Client: How does a minibinder grip a surface that mixes arginines and acidic side chains with leucines and small loop residues? That is the problem at this site on a DUF4440 domain-containing protein from Kineosporiaceae.

The target: MTPCRHVLDPAAPDVGPADLDDVVARELALLDPAVRRSRARLEQLLDERFTEVGASGRTYDRGAVVALLLDEGATAAVPVADVEAAAVAPGAVLVTYLSDPAHRPARRSSLWRRGPDGWRLRHHQGTSVPGPDV

The starting binder: GRIELTEEQEEELLRRARRRYRELAARGIQNAGYLSELMDAVAEEYLGGNLPSDEDYLRIRRRFVRIVREERARSGLSSSSSQ

A model of the two together, with the target as the first chain:
Amino acid sequence: MTPCRHVLDPAAPDVGPADLDDVVARELALLDPAVRRSRARLEQLLDERFTEVGASGRTYDRGAVVALLLDEGATAAVPVADVEAAAVAPGAVLVTYLSDPAHRPARRSSLWRRGPDGWRLRHHQGTSVPGPDV
Amino acid sequence: GRIELTEEQEEELLRRARRRYRELAARGIQNAGYLSELMDAVAEEYLGGNLPSDEDYLRIRRRFVRIVREERARSGLSSSSSQ
């Protein structure tokens, strides 16, 4: 069970509670190993201009991320905590959460944009948090 | 700053990444996206703010993923749990 805090914005009236639920479900789908092994599912969730910033500061485009995920073959879903979805502008939702809190925690931000075919992830960045051993 | 890795630095980066993988795998930690982020974290720890060229980094990352896939194949994990 993943509790999620919704933050609505009167200045973004086109983004309602159902949209925030949809975006959170899509974010969590990207953490699912079955989705991460499917090119079709990944390409449906990632915007054409998607970018990601890795821990080293490198930016990866959509094609590079899809290829790396397909090669990796993950077998377990990523646990998350502190999930918040906020309407931040018309057609724009910011999702923030803590991934893998027990082992390799990272604070994550995902910017989702509404497109003609639904919500797609435009940008993702994670920042490592010092672990219990620090 | 951008740096050109020596062969020794590349091998050490891979050694650290492989060690970190084995430690996490022994604890049952196999999160989705795990290898990509593990390699990035190890590179940050070992090289600090001195980033390798894009070409070097991508080549080394592919080597790391191959090593892990080979280790998984020897342990049988990739064939039994993926379905």

Consultant: It has to accommodate the charges while covering nonpolar surface, and this starting binder has no reliable pose. All structures and binding effects here are computed estimates, untested by experiment. Each candidate mutates the baseline, the best binder so far.

Client: What about tyrosine 34 to asparagine, in a binder loop?

Consultant: The tyrosine has no dependable contacts to lose. The candidate is level in silico and is not kept, although its Asn34 backbone hydrogen-bonds to target Arg104.

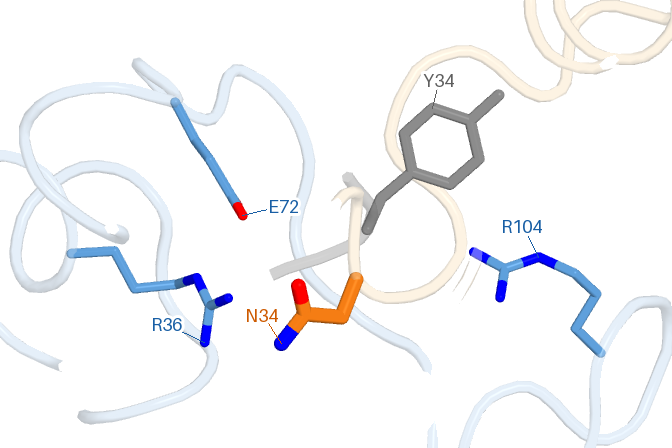
Tyrosine 34 to asparagine near target Arg36, Glu72 and Arg104, with old side chains gray, new ones orange and target residues blue. Each close-up shows one of several predicted models, with close polar atoms joined by dashes; the text goes by what most predictions agree on, which may be fewer bonds.

Client: Glycine 33 to methionine in that loop, with aspartate 40 to leucine in the second helix?

Consultant: Neither has an established partner. The pair underperforms in silico, with no settled pose to explain why.

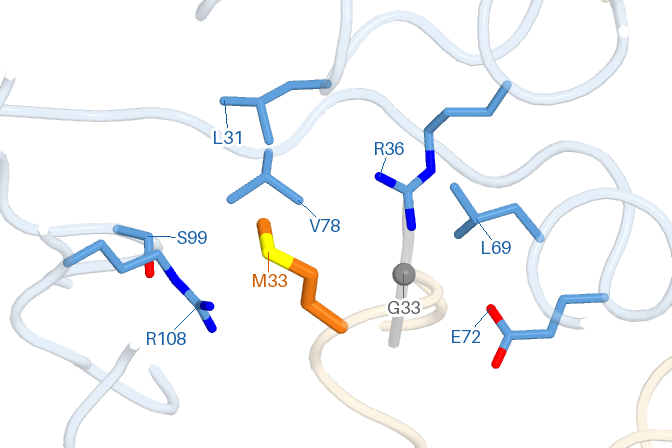
Glycine 33 to methionine near target Leu31, Arg36, Glu72 and Val78.

Client: Glycine 33 to lysine and tyrosine 34 to lysine?

Consultant: Starting from the same unplaced loop, these are expected to reduce affinity. The pose stays uncertain; added positive charge may suit an arginine-rich site poorly.

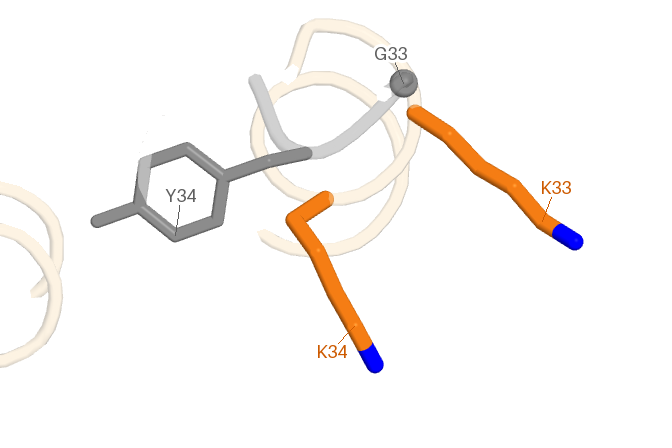
Glycine 33 to lysine and tyrosine 34 to lysine, with the old binder overlaid on the new pose and no target residue close enough to draw.

Client: Asparagine 31 to glycine in the loop, plus aspartate 54 to proline and arginine 69 to tyrosine in the third helix?

Consultant: None has known contacts. This candidate underperforms in silico and remains unplaced, so no single mutation can be blamed.

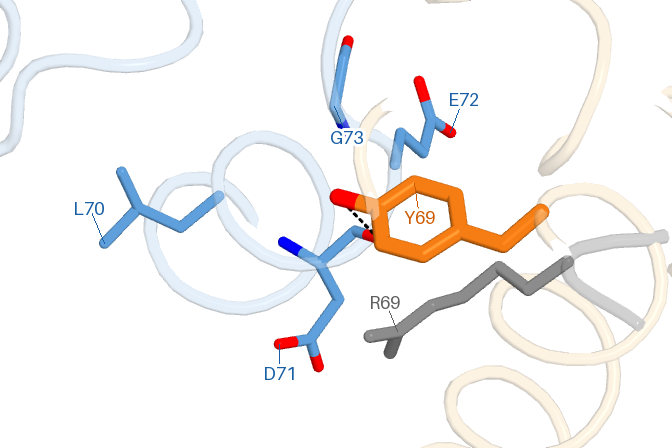
Arginine 69 to tyrosine near target Leu70, Asp71, Glu72 and Gly73.

Client: Just aspartate 54 to glutamate?

Consultant: The aspartate has no defined partner. Lengthening it is expected to reduce affinity, and no trustworthy pose offers a reason.

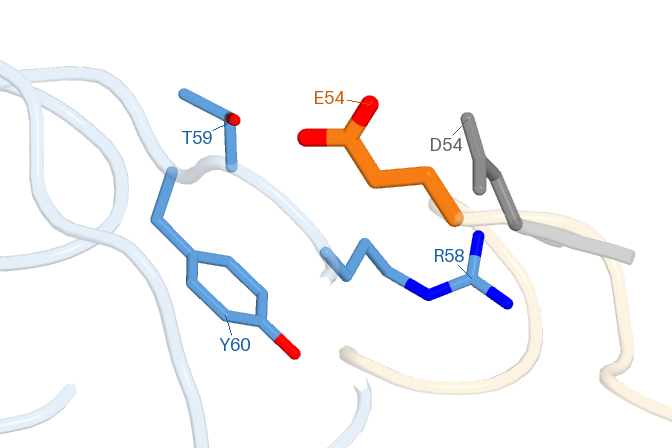
Aspartate 54 to glutamate near target Arg58, Thr59 and Tyr60.

Client: Glycine 33 to histidine, with arginine 61 to histidine in the third helix?

Consultant: Neither starts with reliable contacts. Together they outperform in silico and become the baseline. A credible pose appears, with His61 against target Leu68 and His33 grazing target Thr75. A compact ring may suit the leucine better than a long, charged arginine, though neither mutation is isolated.

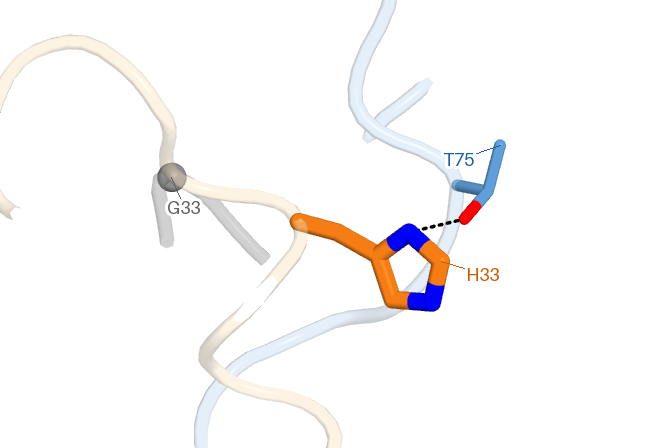
Glycine 33 to histidine near target Thr75, with the old binder overlaid on the new pose.

Client: Aspartate 40 to threonine?

Consultant: Asp40 nestles against target Gly54, Ala55 and Ser56, hydrogen-bonding to that loop's backbone and to Ser56 and Tyr60. The mutation is expected to reduce affinity. The pose becomes uncertain, probably because a shorter, neutral side chain cannot sustain that network.

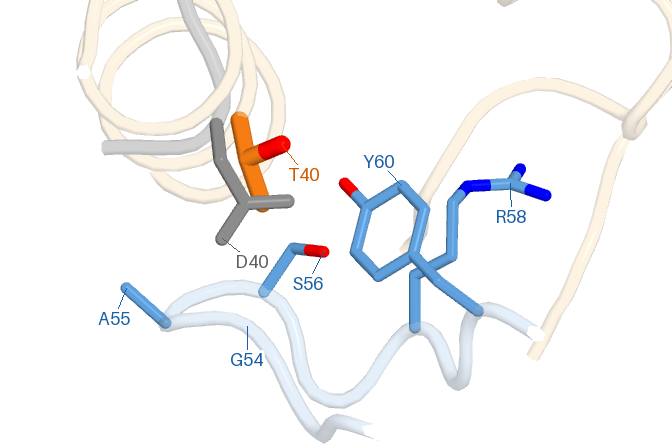
Aspartate 40 to threonine, overlaid on the earlier pose, near target Gly54, Ala55, Ser56, Arg58 and Tyr60.

Client: Leucine 58 to tyrosine, in the third helix?

Consultant: Binder Leu58 rests on target Leu68. Predicted affinity hardly moves, so the baseline stands. Tyrosine keeps that contact. Binder His61 gains a hydrogen bond to target Glu72 while Asp40 loses target Gly54 and Ala55, perhaps an even trade.

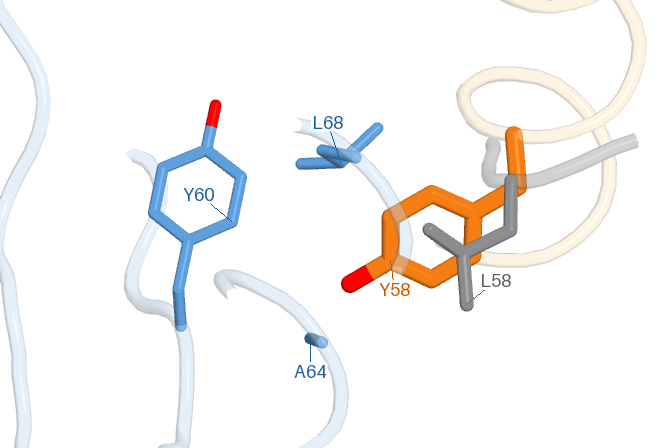
Leucine 58 to tyrosine near target Tyr60, Ala64 and Leu68.

Client: Arginine 27 to lysine, glutamate 37 to aspartate and leucine 51 to phenylalanine?

Consultant: Arg27, in the first helix, forms a salt bridge with target Asp133. Glu37, in the second, pairs with target Arg108 but lies near the like-charged Glu52. Loop residue Leu51 touches target Ser56 and Arg58. The combination underperforms in silico and loses its reliable pose. Shortened salt-bridge partners or the bulkier ring could be responsible.

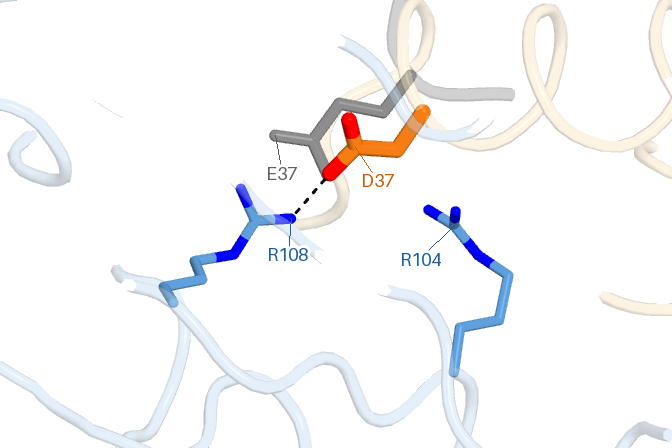
Glutamate 37 to aspartate near target Arg104 and Arg108.

Client: Tyrosine 57 to phenylalanine, in the third helix?

Consultant: Tyr57 lies against target Arg58 and Tyr60. Removing its hydroxyl is expected to enhance affinity greatly, giving a new baseline. Phe57 also reaches target Leu68, suggesting that this spot prefers a wholly nonpolar ring. Binder Asp40 gains a salt bridge to target Arg58, His61 a hydrogen bond to target Glu72, and Glu37 one to the target Ala55 backbone, although Ser36 and Asp40 shed some contacts.

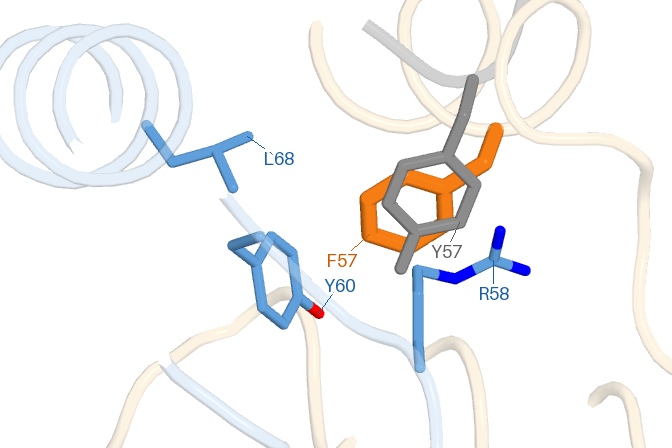
Tyrosine 57 to phenylalanine near target Arg58, Tyr60 and Leu68.

Client: Leucine 35 to tyrosine, in the second helix, with phenylalanine 57 to methionine?

Consultant: Leu35 leans on target Glu72, and Phe57 on the patch just described. This candidate underperforms badly in silico. No convincing pose remains; methionine may lack the flat face needed, or tyrosine may crowd Glu72.

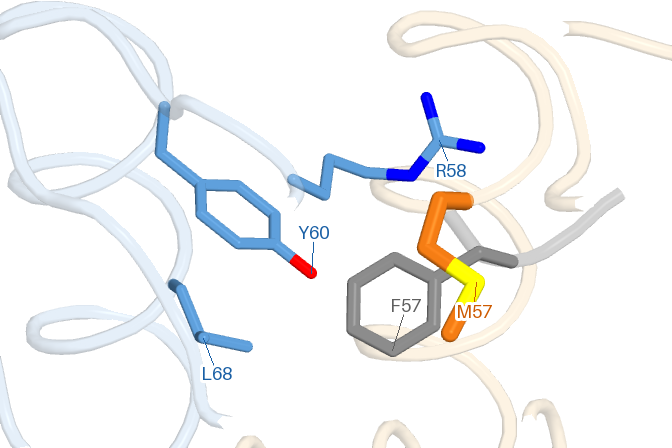
Phenylalanine 57 to methionine near target Arg58, Tyr60 and Leu68.

Client: Histidine 61 to glutamine?

Consultant: His61 touches target Leu68 and Glu72, hydrogen-bonding to the latter. A large reduction in affinity is expected. Glutamine keeps only Leu68, while binder Phe57 loses that leucine and Glu37 its bond to target Ala55. The histidine ring apparently combines packing and hydrogen bonding in a way a flexible amide cannot.

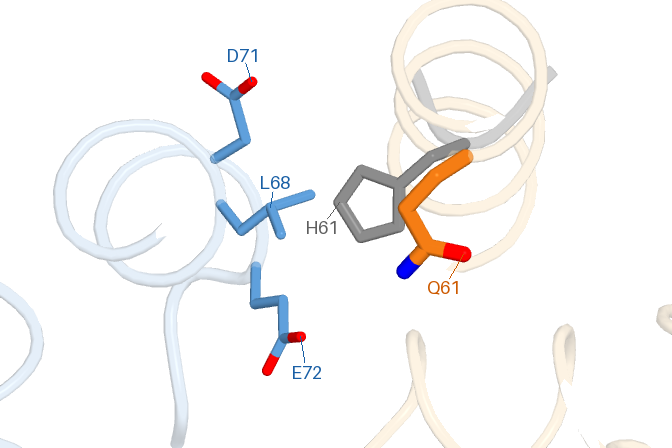
Histidine 61 to glutamine near target Leu68, Asp71 and Glu72.

Client: Leucine 58 to tyrosine again, on this baseline?

Consultant: Here the leucine only brushes target Leu68. Tyrosine outperforms it in silico and is kept. The ring covers target Ala64 and Leu68, plausibly filling room left in the pose adopted with Phe57. A mutation's value can depend on its neighbors.

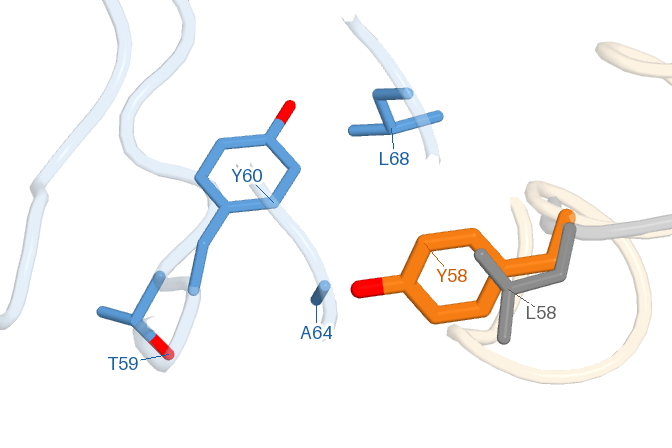
Leucine 58 to tyrosine near target Thr59, Tyr60, Ala64 and Leu68.

Client: Aspartate 40 to tyrosine, with arginine 62 to lysine in the third helix?

Consultant: Asp40 hydrogen-bonds to target Ser56 and pairs with target Arg58; Arg62 pairs with target Asp71. The mutations are expected to reduce affinity sharply, and the pose is no longer dependable. Tyrosine is the likelier cause, since it adds bulk and removes a charge, whereas lysine preserves one.

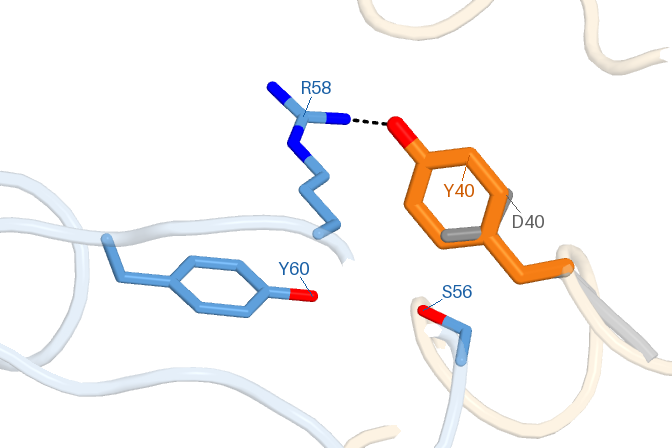
Aspartate 40 to tyrosine near target Ser56, Arg58 and Tyr60.

Client: Leucine 35 to tryptophan, glutamate 37 to leucine and phenylalanine 57 to alanine?

Consultant: On the target, Leu35 contacts Glu72, Glu37 holds Ala55 and Arg108, and Phe57 covers Arg58 and Tyr60. In silico, the trio underperforms by a wide margin. It has no secure pose, and crowding, the missing salt bridge and the missing ring could each contribute.

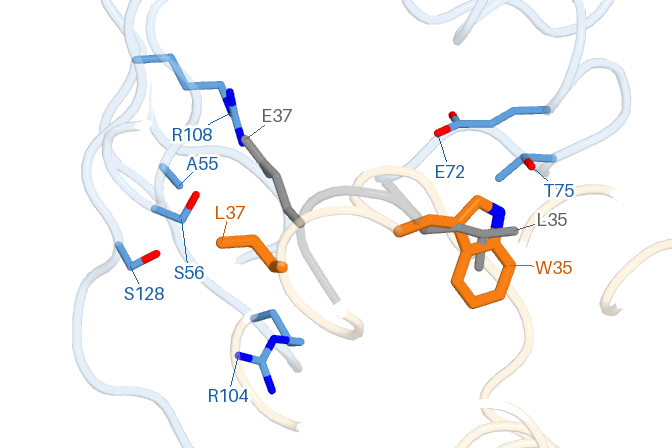
Leucine 35 to tryptophan and glutamate 37 to leucine near target Ala55, Glu72, Arg104 and Arg108.

Client: Alanine 32 to glutamine, histidine 33 to glycine and arginine 62 to lysine?

Consultant: Loop residue Ala32 has no lasting contact, His33 skims target Glu72, and Arg62 pairs with target Asp71. This set is expected to enhance affinity and becomes the baseline. Lys62 keeps the salt bridge, binder Val65 now meets Asp71, and neither loop residue holds the target. Credit cannot be divided, but His33 looks dispensable, suggesting that His61 mattered more in their earlier pairing.

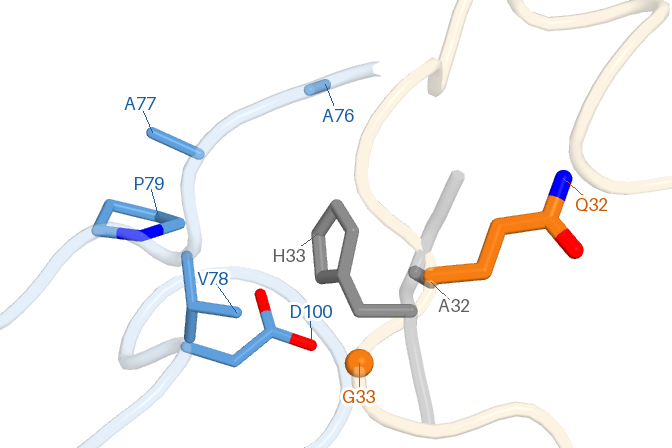
Alanine 32 to glutamine and histidine 33 to glycine near target Ala76, Ala77, Val78, Pro79 and Asp100.

Client: Glutamine 32 to valine, glycine 33 to proline and, in the third helix, arginine 74 to glutamate?

Consultant: None of these steadily touches the target. The candidate ties in silico and is set aside. Pro33 meets target Val78 and Asp100 and makes a backbone hydrogen bond to target Arg36, Val32 grazes target Arg104, and Glu74 stays free. Why the extra contacts bring no gain is unclear.

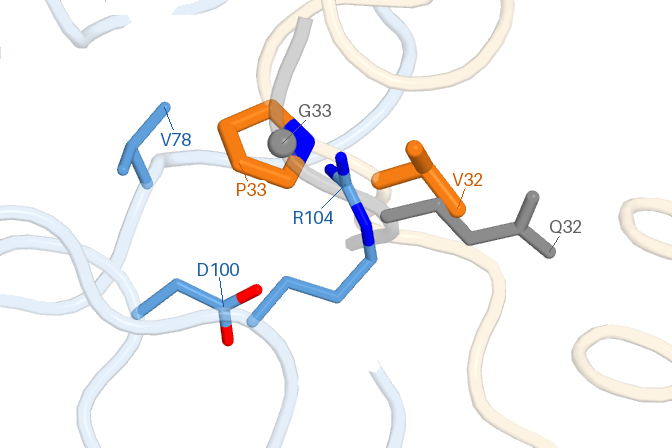
Glutamine 32 to valine and glycine 33 to proline near target Val78, Asp100 and Arg104.

Client: Which design comes out best?

Consultant: The one carrying Gln32, Phe57, Tyr58, His61 and Lys62, with Gly33 restored. It far outperforms the start in silico, with a confidently modeled interface.

Its sequence: GRIELTEEQEEELLRRARRRYRELAARGIQNQGYLSELMDAVAEEYLGGNLPSDEDFYRIHKRFVRIVREERARSGLSSSSSQ

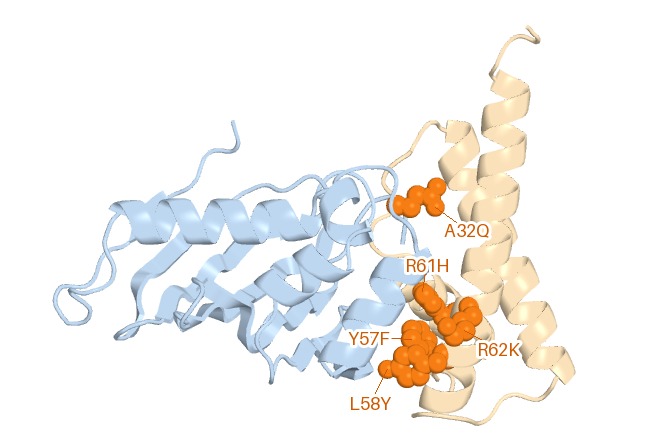
The final complex, with the target pale blue, the binder pale orange and side chains that differ from the start as orange spheres.

Client: So what does this target want from a binder?

Consultant: The predictions favor rings along the binder's third helix: phenylalanine at 57 against target Arg58, Tyr60 and Leu68, tyrosine at 58 over target Ala64 and Leu68, and histidine at 61 linking target Leu68 and Glu72. Around them, they favor complementary charges: Asp40 for target Ser56 and Arg58, Glu37 for target Arg108, and positive residues at 27 and 62 for target Asp133 and Asp71, though only Asp40 among these is varied alone. They disfavor threonine at 40, a ring hydroxyl at 57 and glutamine at 61. Less certainly, since these come in combinations, they argue against bulk at 35 or 40, shortening or neutralizing Glu37, and removing the ring at 57.